Target sequence: MKPRFVSQKVFMWILHFRHSLLYAYNWYLRSFYGMKLDPSVRISLKARMDKTNPSGLEIGAETMVTFDSIILSHDYATERHAGAYQQMTKIGKRCFIGCGSIIMPGITIGDECIIAAGSVVTKNIPAGSIVAGNPASVIRSGIHTKPYGRLINNPVSTPEPTNSTLPNTALNETLS

Starting binder sequence: GDDDEELERKALEVNNIKKLYYNQGTIENPALKAFLDAQQDNDDPKDFLNKLLDLFDDEGADAYQAFLDFYLGSL

Predicted complex (target, then binder):
Amino acid sequence: MKPRFVSQKVFMWILHFRHSLLYAYNWYLRSFYGMKLDPSVRISLKARMDKTNPSGLEIGAETMVTFDSIILSHDYATERHAGAYQQMTKIGKRCFIGCGSIIMPGITIGDECIIAAGSVVTKNIPAGSIVAGNPASVIRSGIHTKPYGRLINNPVSTPEPTNSTLPNTALNETLS
Amino acid sequence: GDDDEELERKALEVNNIKKLYYNQGTIENPALKAFLDAQQDNDDPKDFLNKLLDLFDDEGADAYQAFLDFYLGSL
């Protein structure tokens, strides 16, 4: 067997080391800032989490927040009068927050959402959405994700209604 | 089993690599960039990792350093 440039064991350790740092960072954010993060959430060390109102950040299980993203939970426009205008910014489970994206304060992002890189999210995002742009708009709906927002490529299939009482007639051939 | 847990760990790592690349979009090493572009649809984590290690064997330190800069620089 020819020697590898890098052994698989060492390479897997390097990949795992990244996860260990992210888990420690999650614990730090929860313990020292009081952010409401599920322990499984992965937040890049280079993500900018709001430390002015950290208890206003709530992120559900198995969501990934990638580098250079900005997640805000305070609103300077409403706080200029020295009020307690702290806002709750909520991100659901199994979401992917793309790098360089901005989540405005008070936004709710539903479960299983993908926020494309560089997006500026200014409105609430329904569950199962892919959004992109500045300002971000929904470009796909009705998606499902695996942990950390891995898109599930659903084949074109309808749950076969054997009976016409099922209300979900909006799901047509345009969905995968 | 150990094999099932190892496969799940490999799948997790491969998914992370793909997501970070898809989202980041900048790799200066052409061989690594071509690999990551070509392998986005590879859903076999063992095969993906073996091919990536083969790339490092074939391209050497420049490709490996580019991967480390990409993967660890995205922390």

The target was a bacterial succinyl-transferase hexapeptide repeat protein, and the binder a helical miniprotein of 75 residues. At the start, binder helices 3 and 4 covered a hydrophobic patch formed by target F5, V6, F11 and L15. Helix 1 ran from target M12 and H19 across to R42, F96 and R150, while the binder's C-terminus lay beside target R18 and L22. Every effect on binding described here, like every structure, was predicted by computation rather than measured.

## A61G

The A61G swap in helix 4 left the ranking about where it was. Alanine had rested against target F5, which glycine only grazed, so that methyl group seemed to contribute little.

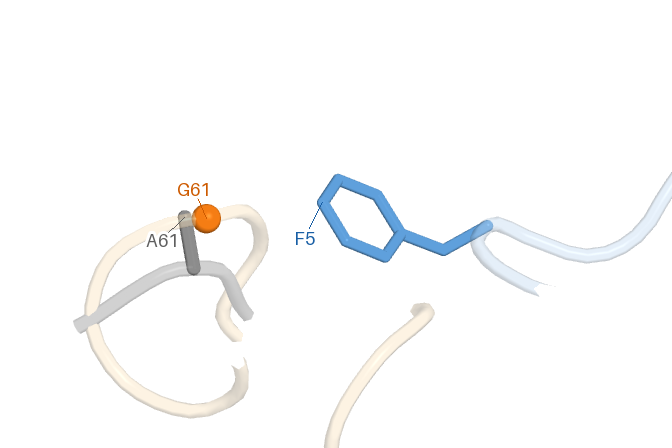
A61G beside target F5, with the old side chain in gray, the new one in orange and the target in blue. These views use one predicted model apiece and draw its polar contacts as dashes; the discussion ignores those that don't recur across predictions.

## N16H

The N16H mutant, in helix 1, ranked worse than the start. Asparagine had lain against target H19 and hydrogen-bonded to target R42. The mutant could not be placed reliably, so its contacts offered no explanation.

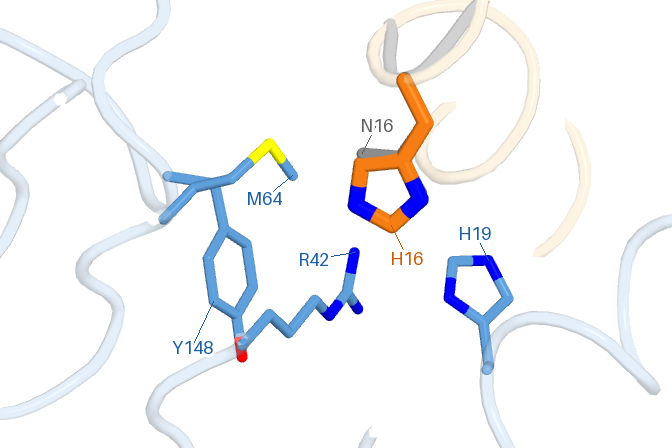
N16H laid onto the earlier design's pose, with target H19, R42, M64 and Y148.

## N16E

At the same position, N16E was predicted to bind more tightly and became the best design so far. Glutamate kept the contact with target H19 and formed salt bridges to target R18 and R42, although binder L75 lost a backbone hydrogen bond to target K46. The longer polar side chain probably reached its neighbors more easily.

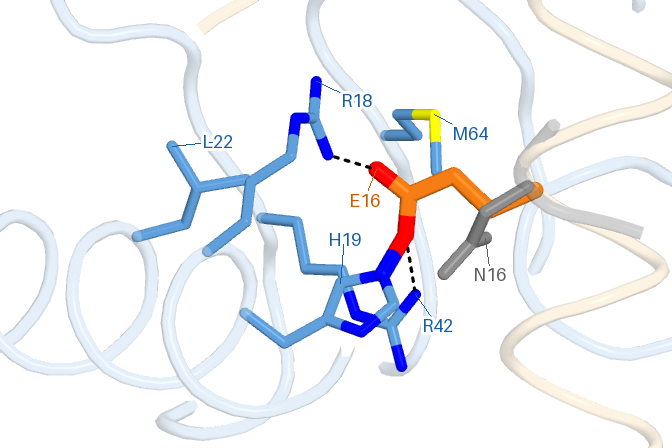
N16E among target R18, H19, L22, R42 and M64.

## L75F

With L75F at its C-terminus, the design was expected to be a weaker binder. Leucine had nestled against target R18, L21 and L22. Phenylalanine kept those contacts and spread onto target S44 and L45, but binder S74 lost a hydrogen bond to target R18. The ring may have disturbed the tail more than its extra surface could repay.

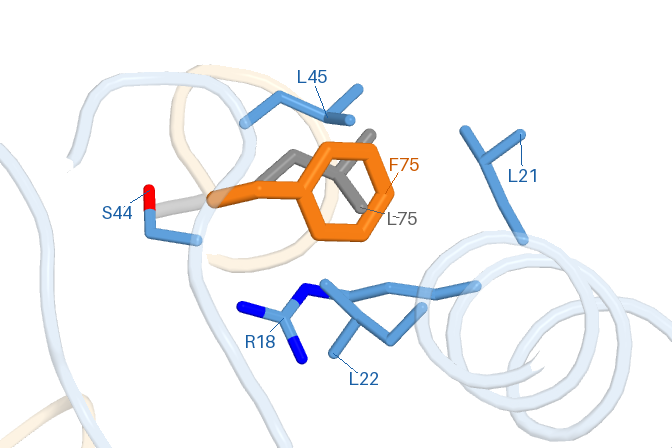
L75F with target R18, L21, L22, S44 and L45.

## L75Q

The L75Q swap ranked far worse than the best design so far. No trustworthy pose emerged, leaving the new contacts unknown. A polar amide would plausibly be a poor substitute for leucine against the hydrocarbon of target L21 and L22.

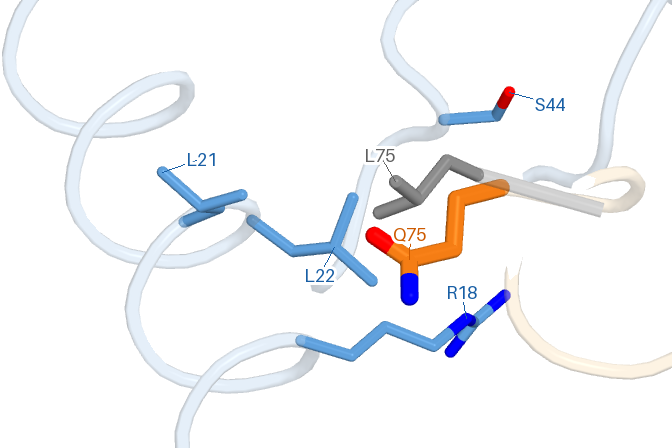
L75Q laid onto the earlier design's pose, with target R18, L21, L22 and S44.

## L75W

The L75W mutant was predicted to bind more weakly. Tryptophan still touched target R18 and L22 but no longer L21, and the backbone of binder S74 let go of target R18. A new backbone hydrogen bond to target K46 and a contact between binder R9 and target H16 did not compensate. As with phenylalanine, the ring was probably too bulky, and leucine stayed.

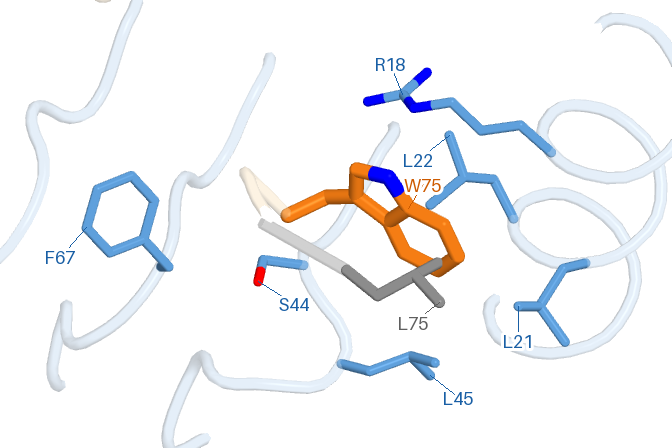
L75W with target R18, L21, L22, S44, L45 and F67.

## N15Q

In helix 1, N15Q made no real difference to the ranking. Asparagine had touched and hydrogen-bonded to target R150, whereas glutamine found no lasting partner, so that bond appeared dispensable.

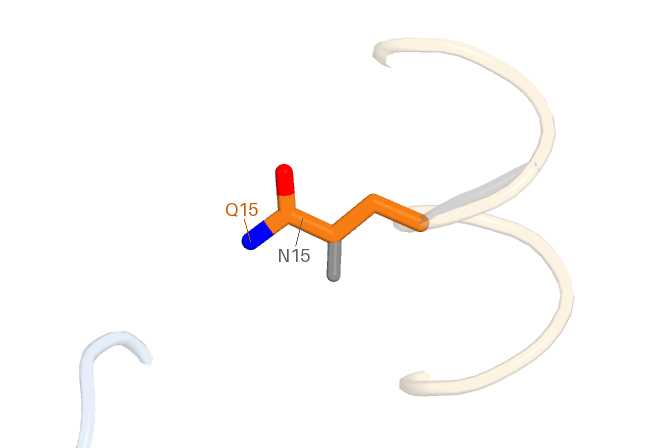
N15Q with the old binder laid onto the new pose and no target residue near enough to draw.

## L49V

The L49V mutant, in helix 3, ranked about level with the best design so far. Valine kept leucine's contacts with target F11 and M12 and added Q8, while binder Y64 slipped off target F11. Either aliphatic side chain seemed adequate, and L49 was retained.

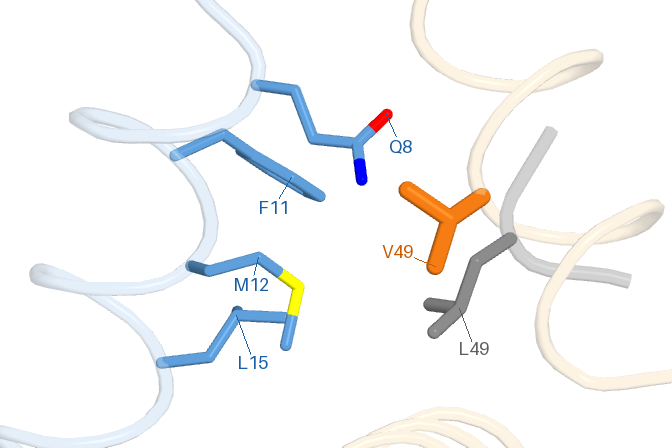
L49V facing target Q8, F11, M12 and L15.

## K19A

The K19A swap in helix 1 ranked far better and was carried forward alongside N16E. Lysine had leaned on target F96 alone, whereas alanine fitted against target F96, Y148 and R150. Binder E16 and K18 settled against target R42 and R150 respectively, and binder N23 hydrogen-bonded to the backbone of target G149, though some packing on target F5, L15 and H19 was lost. Removing a long, positive side chain near target R150 probably relieved both crowding and repulsion.

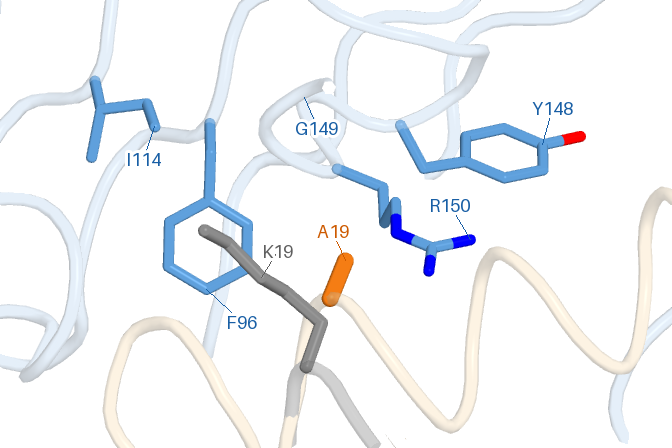
K19A among target F96, I114, Y148, G149 and R150.

## N23Y

A helical turn further on, N23Y was predicted to bind about as tightly as the best design so far. Like asparagine, tyrosine met target F96 and the backbone of G149. It also reached target I114 and hydrogen-bonded to the L151 backbone, but binder A19 lost touch with target Y148, perhaps offsetting the gains.

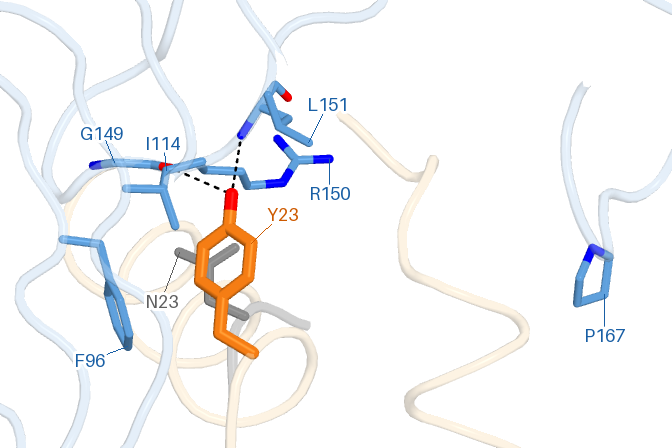
N23Y with target F96, I114, G149, R150 and L151.

## E16R

Reversing the charge with E16R left the ranking essentially unchanged. The salt bridges to target R18 and R42 gave way to like charges at close range. Yet arginine kept the contacts glutamate now made with target M64 and Y148, and hydrogen-bonded to target H19 and Y148, while binder Y71 and L72 gained contacts with target R18. This suggested that reach and hydrogen bonding mattered more here than the sign of the charge. Glutamate stayed.

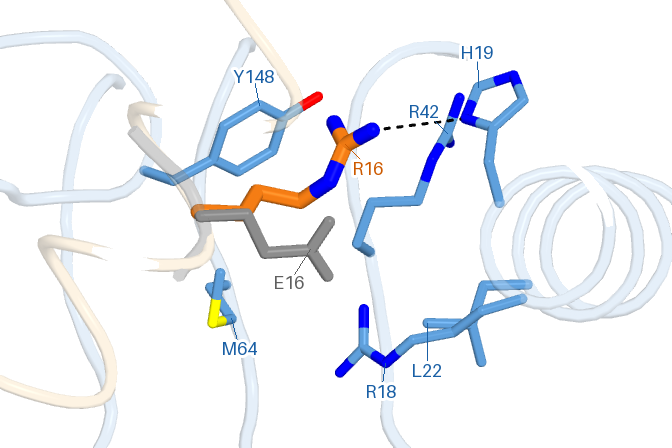
E16R among target R18, H19, R42, M64 and Y148.

## D57Y

The D57Y mutant, in helix 3, was expected to be neither a stronger nor a weaker binder. Aspartate had paired with target R4 and hydrogen-bonded to the backbone of target F5. Tyrosine instead lay against target V6 and bonded to its backbone, and binder D54 also lost its salt bridge to target R4. New packing may have balanced the lost charge pairs.

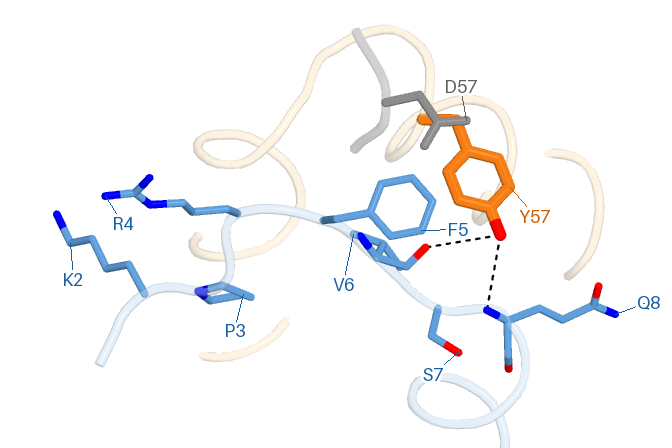
D57Y along target R4, F5, V6, S7 and Q8.

## Q24L

In the loop after helix 1, Q24L ranked about the same. Glutamine had touched target T66, F96 and C99, with a hydrogen bond to the C99 backbone. Leucine gave up that bond and traded target T66 for F67, while binder E16 lost its salt bridge to target R42. Hydrophobic contact may have made up the difference.

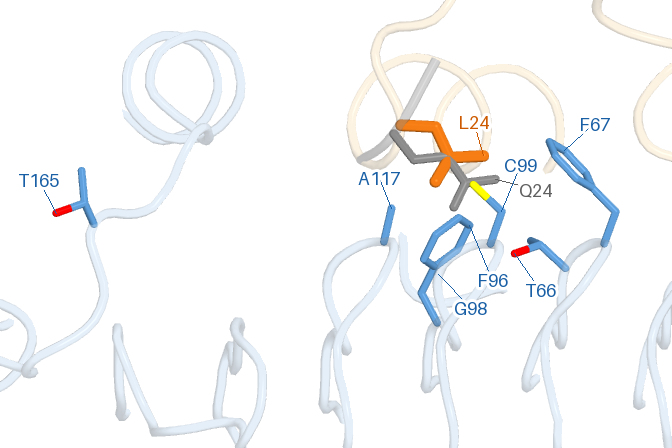
Q24L near target T66, F67, F96 and C99.

## E13Y

The E13Y mutant, in helix 1, was expected to be a stronger binder and took over as the best design so far. Glutamate had touched only target L15. Tyrosine lay along the target helix across M12, L15, H16 and H19 and hydrogen-bonded to H16. Its ring probably covered this partly hydrophobic face better than a carboxylate could, outweighing the lost contacts of binder L49 with target M12 and binder Y71 with target I14.

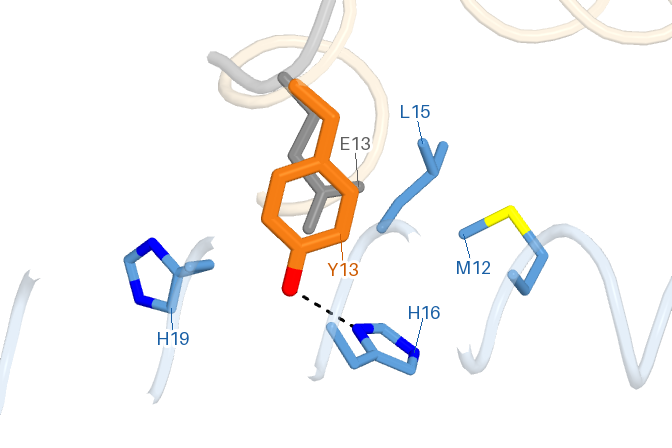
E13Y against target M12, L15, H16 and H19.

## D54Q

Predicted binding held steady with D54Q in helix 3. Aspartate had formed a salt bridge with target R4, which glutamine merely brushed. Charge pairs at the edge of an interface compete with water, which may be why this one counted for little.

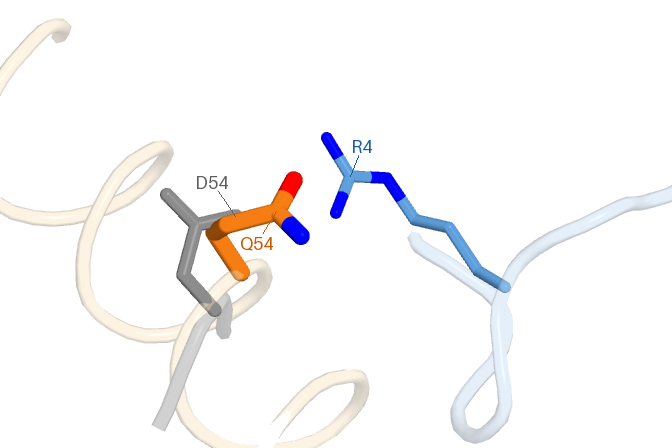
D54Q beside target R4.

## L12S

The L12S swap in helix 1 ranked on a par with the best design so far. Leucine had rested on target Y148, while serine made only glancing contact with target H19 and Y148. Hydrophobic bulk was apparently optional here.

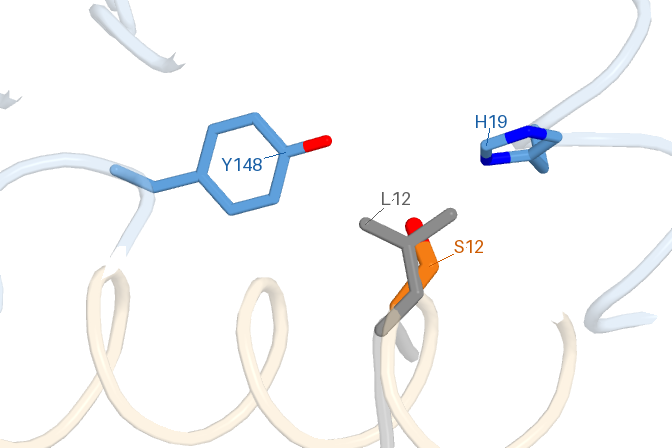
L12S near target H19 and Y148.

## D41T

The D41T mutant, in a binder loop, ranked neither better nor worse. Consistent with that, neither aspartate nor threonine made any lasting contact with the target.

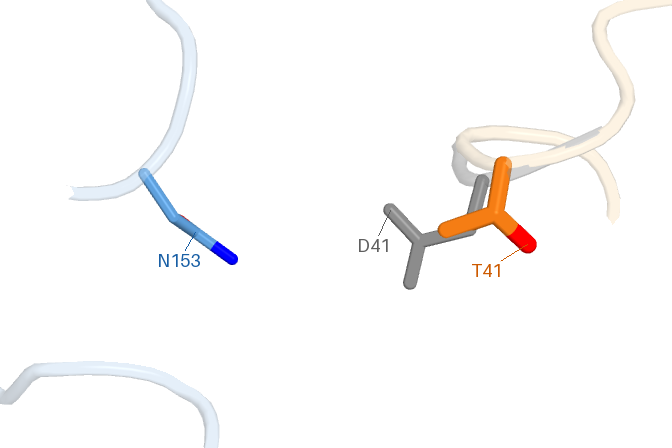
D41T with target N153.

## G73S

Near the end of helix 4, G73S left predicted binding much as it was. Both residues hydrogen-bonded to target K46 through the binder backbone, which needed no particular side chain. Binder S74 gained a backbone hydrogen bond to target R18, while binder L53 and L72 drew away from target R4 and I14 respectively. Glycine was retained.

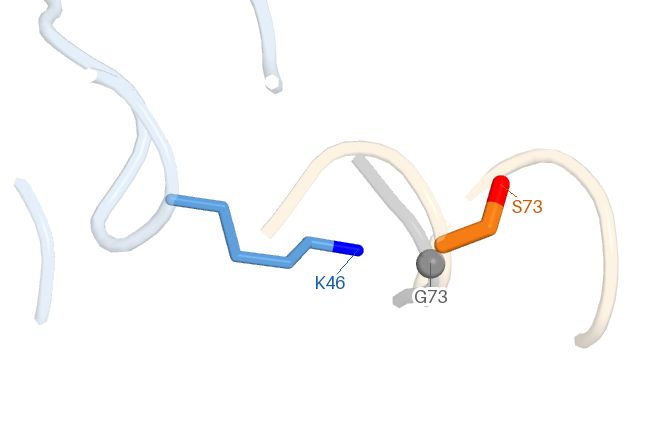
G73S beside target K46.

## The overall best design and its interface

The best design overall carried E13Y, N16E and K19A, ranked far better than the start and had a confidently predicted interface.

Final binder sequence: GDDDEELERKALYVNEIKALYYNQGTIENPALKAFLDAQQDNDDPKDFLNKLLDLFDDEGADAYQAFLDFYLGSL

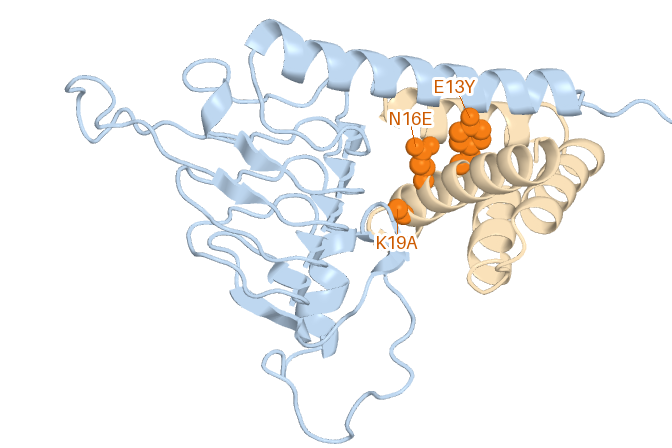
The whole final complex, with the target in pale blue, the binder in pale orange and the side chains changed by E13Y, N16E and K19A as orange spheres.

The predictions favored a binder whose helix 1 fitted the target closely. That meant a small side chain at binder position 19, against target F96, Y148 and R150, and a tyrosine at 13, along the target helix from M12 to H19. Binder position 16 did best with a long, flexible, polar residue, glutamate and arginine serving about equally. At binder position 75, leucine suited target L21 and L22 better than anything else tried.

Binder L52, L53, F56, Y64, F67 and Y71 covered the hydrophobic patch around target F11, though they were never varied and their individual worth remained untested. The salt bridges to target R4 appeared replaceable, and extra contacts alone did not ensure a better rank. The predictions argued against lysine at binder position 19, histidine at 16, and either an aromatic ring or, especially, glutamine at 75.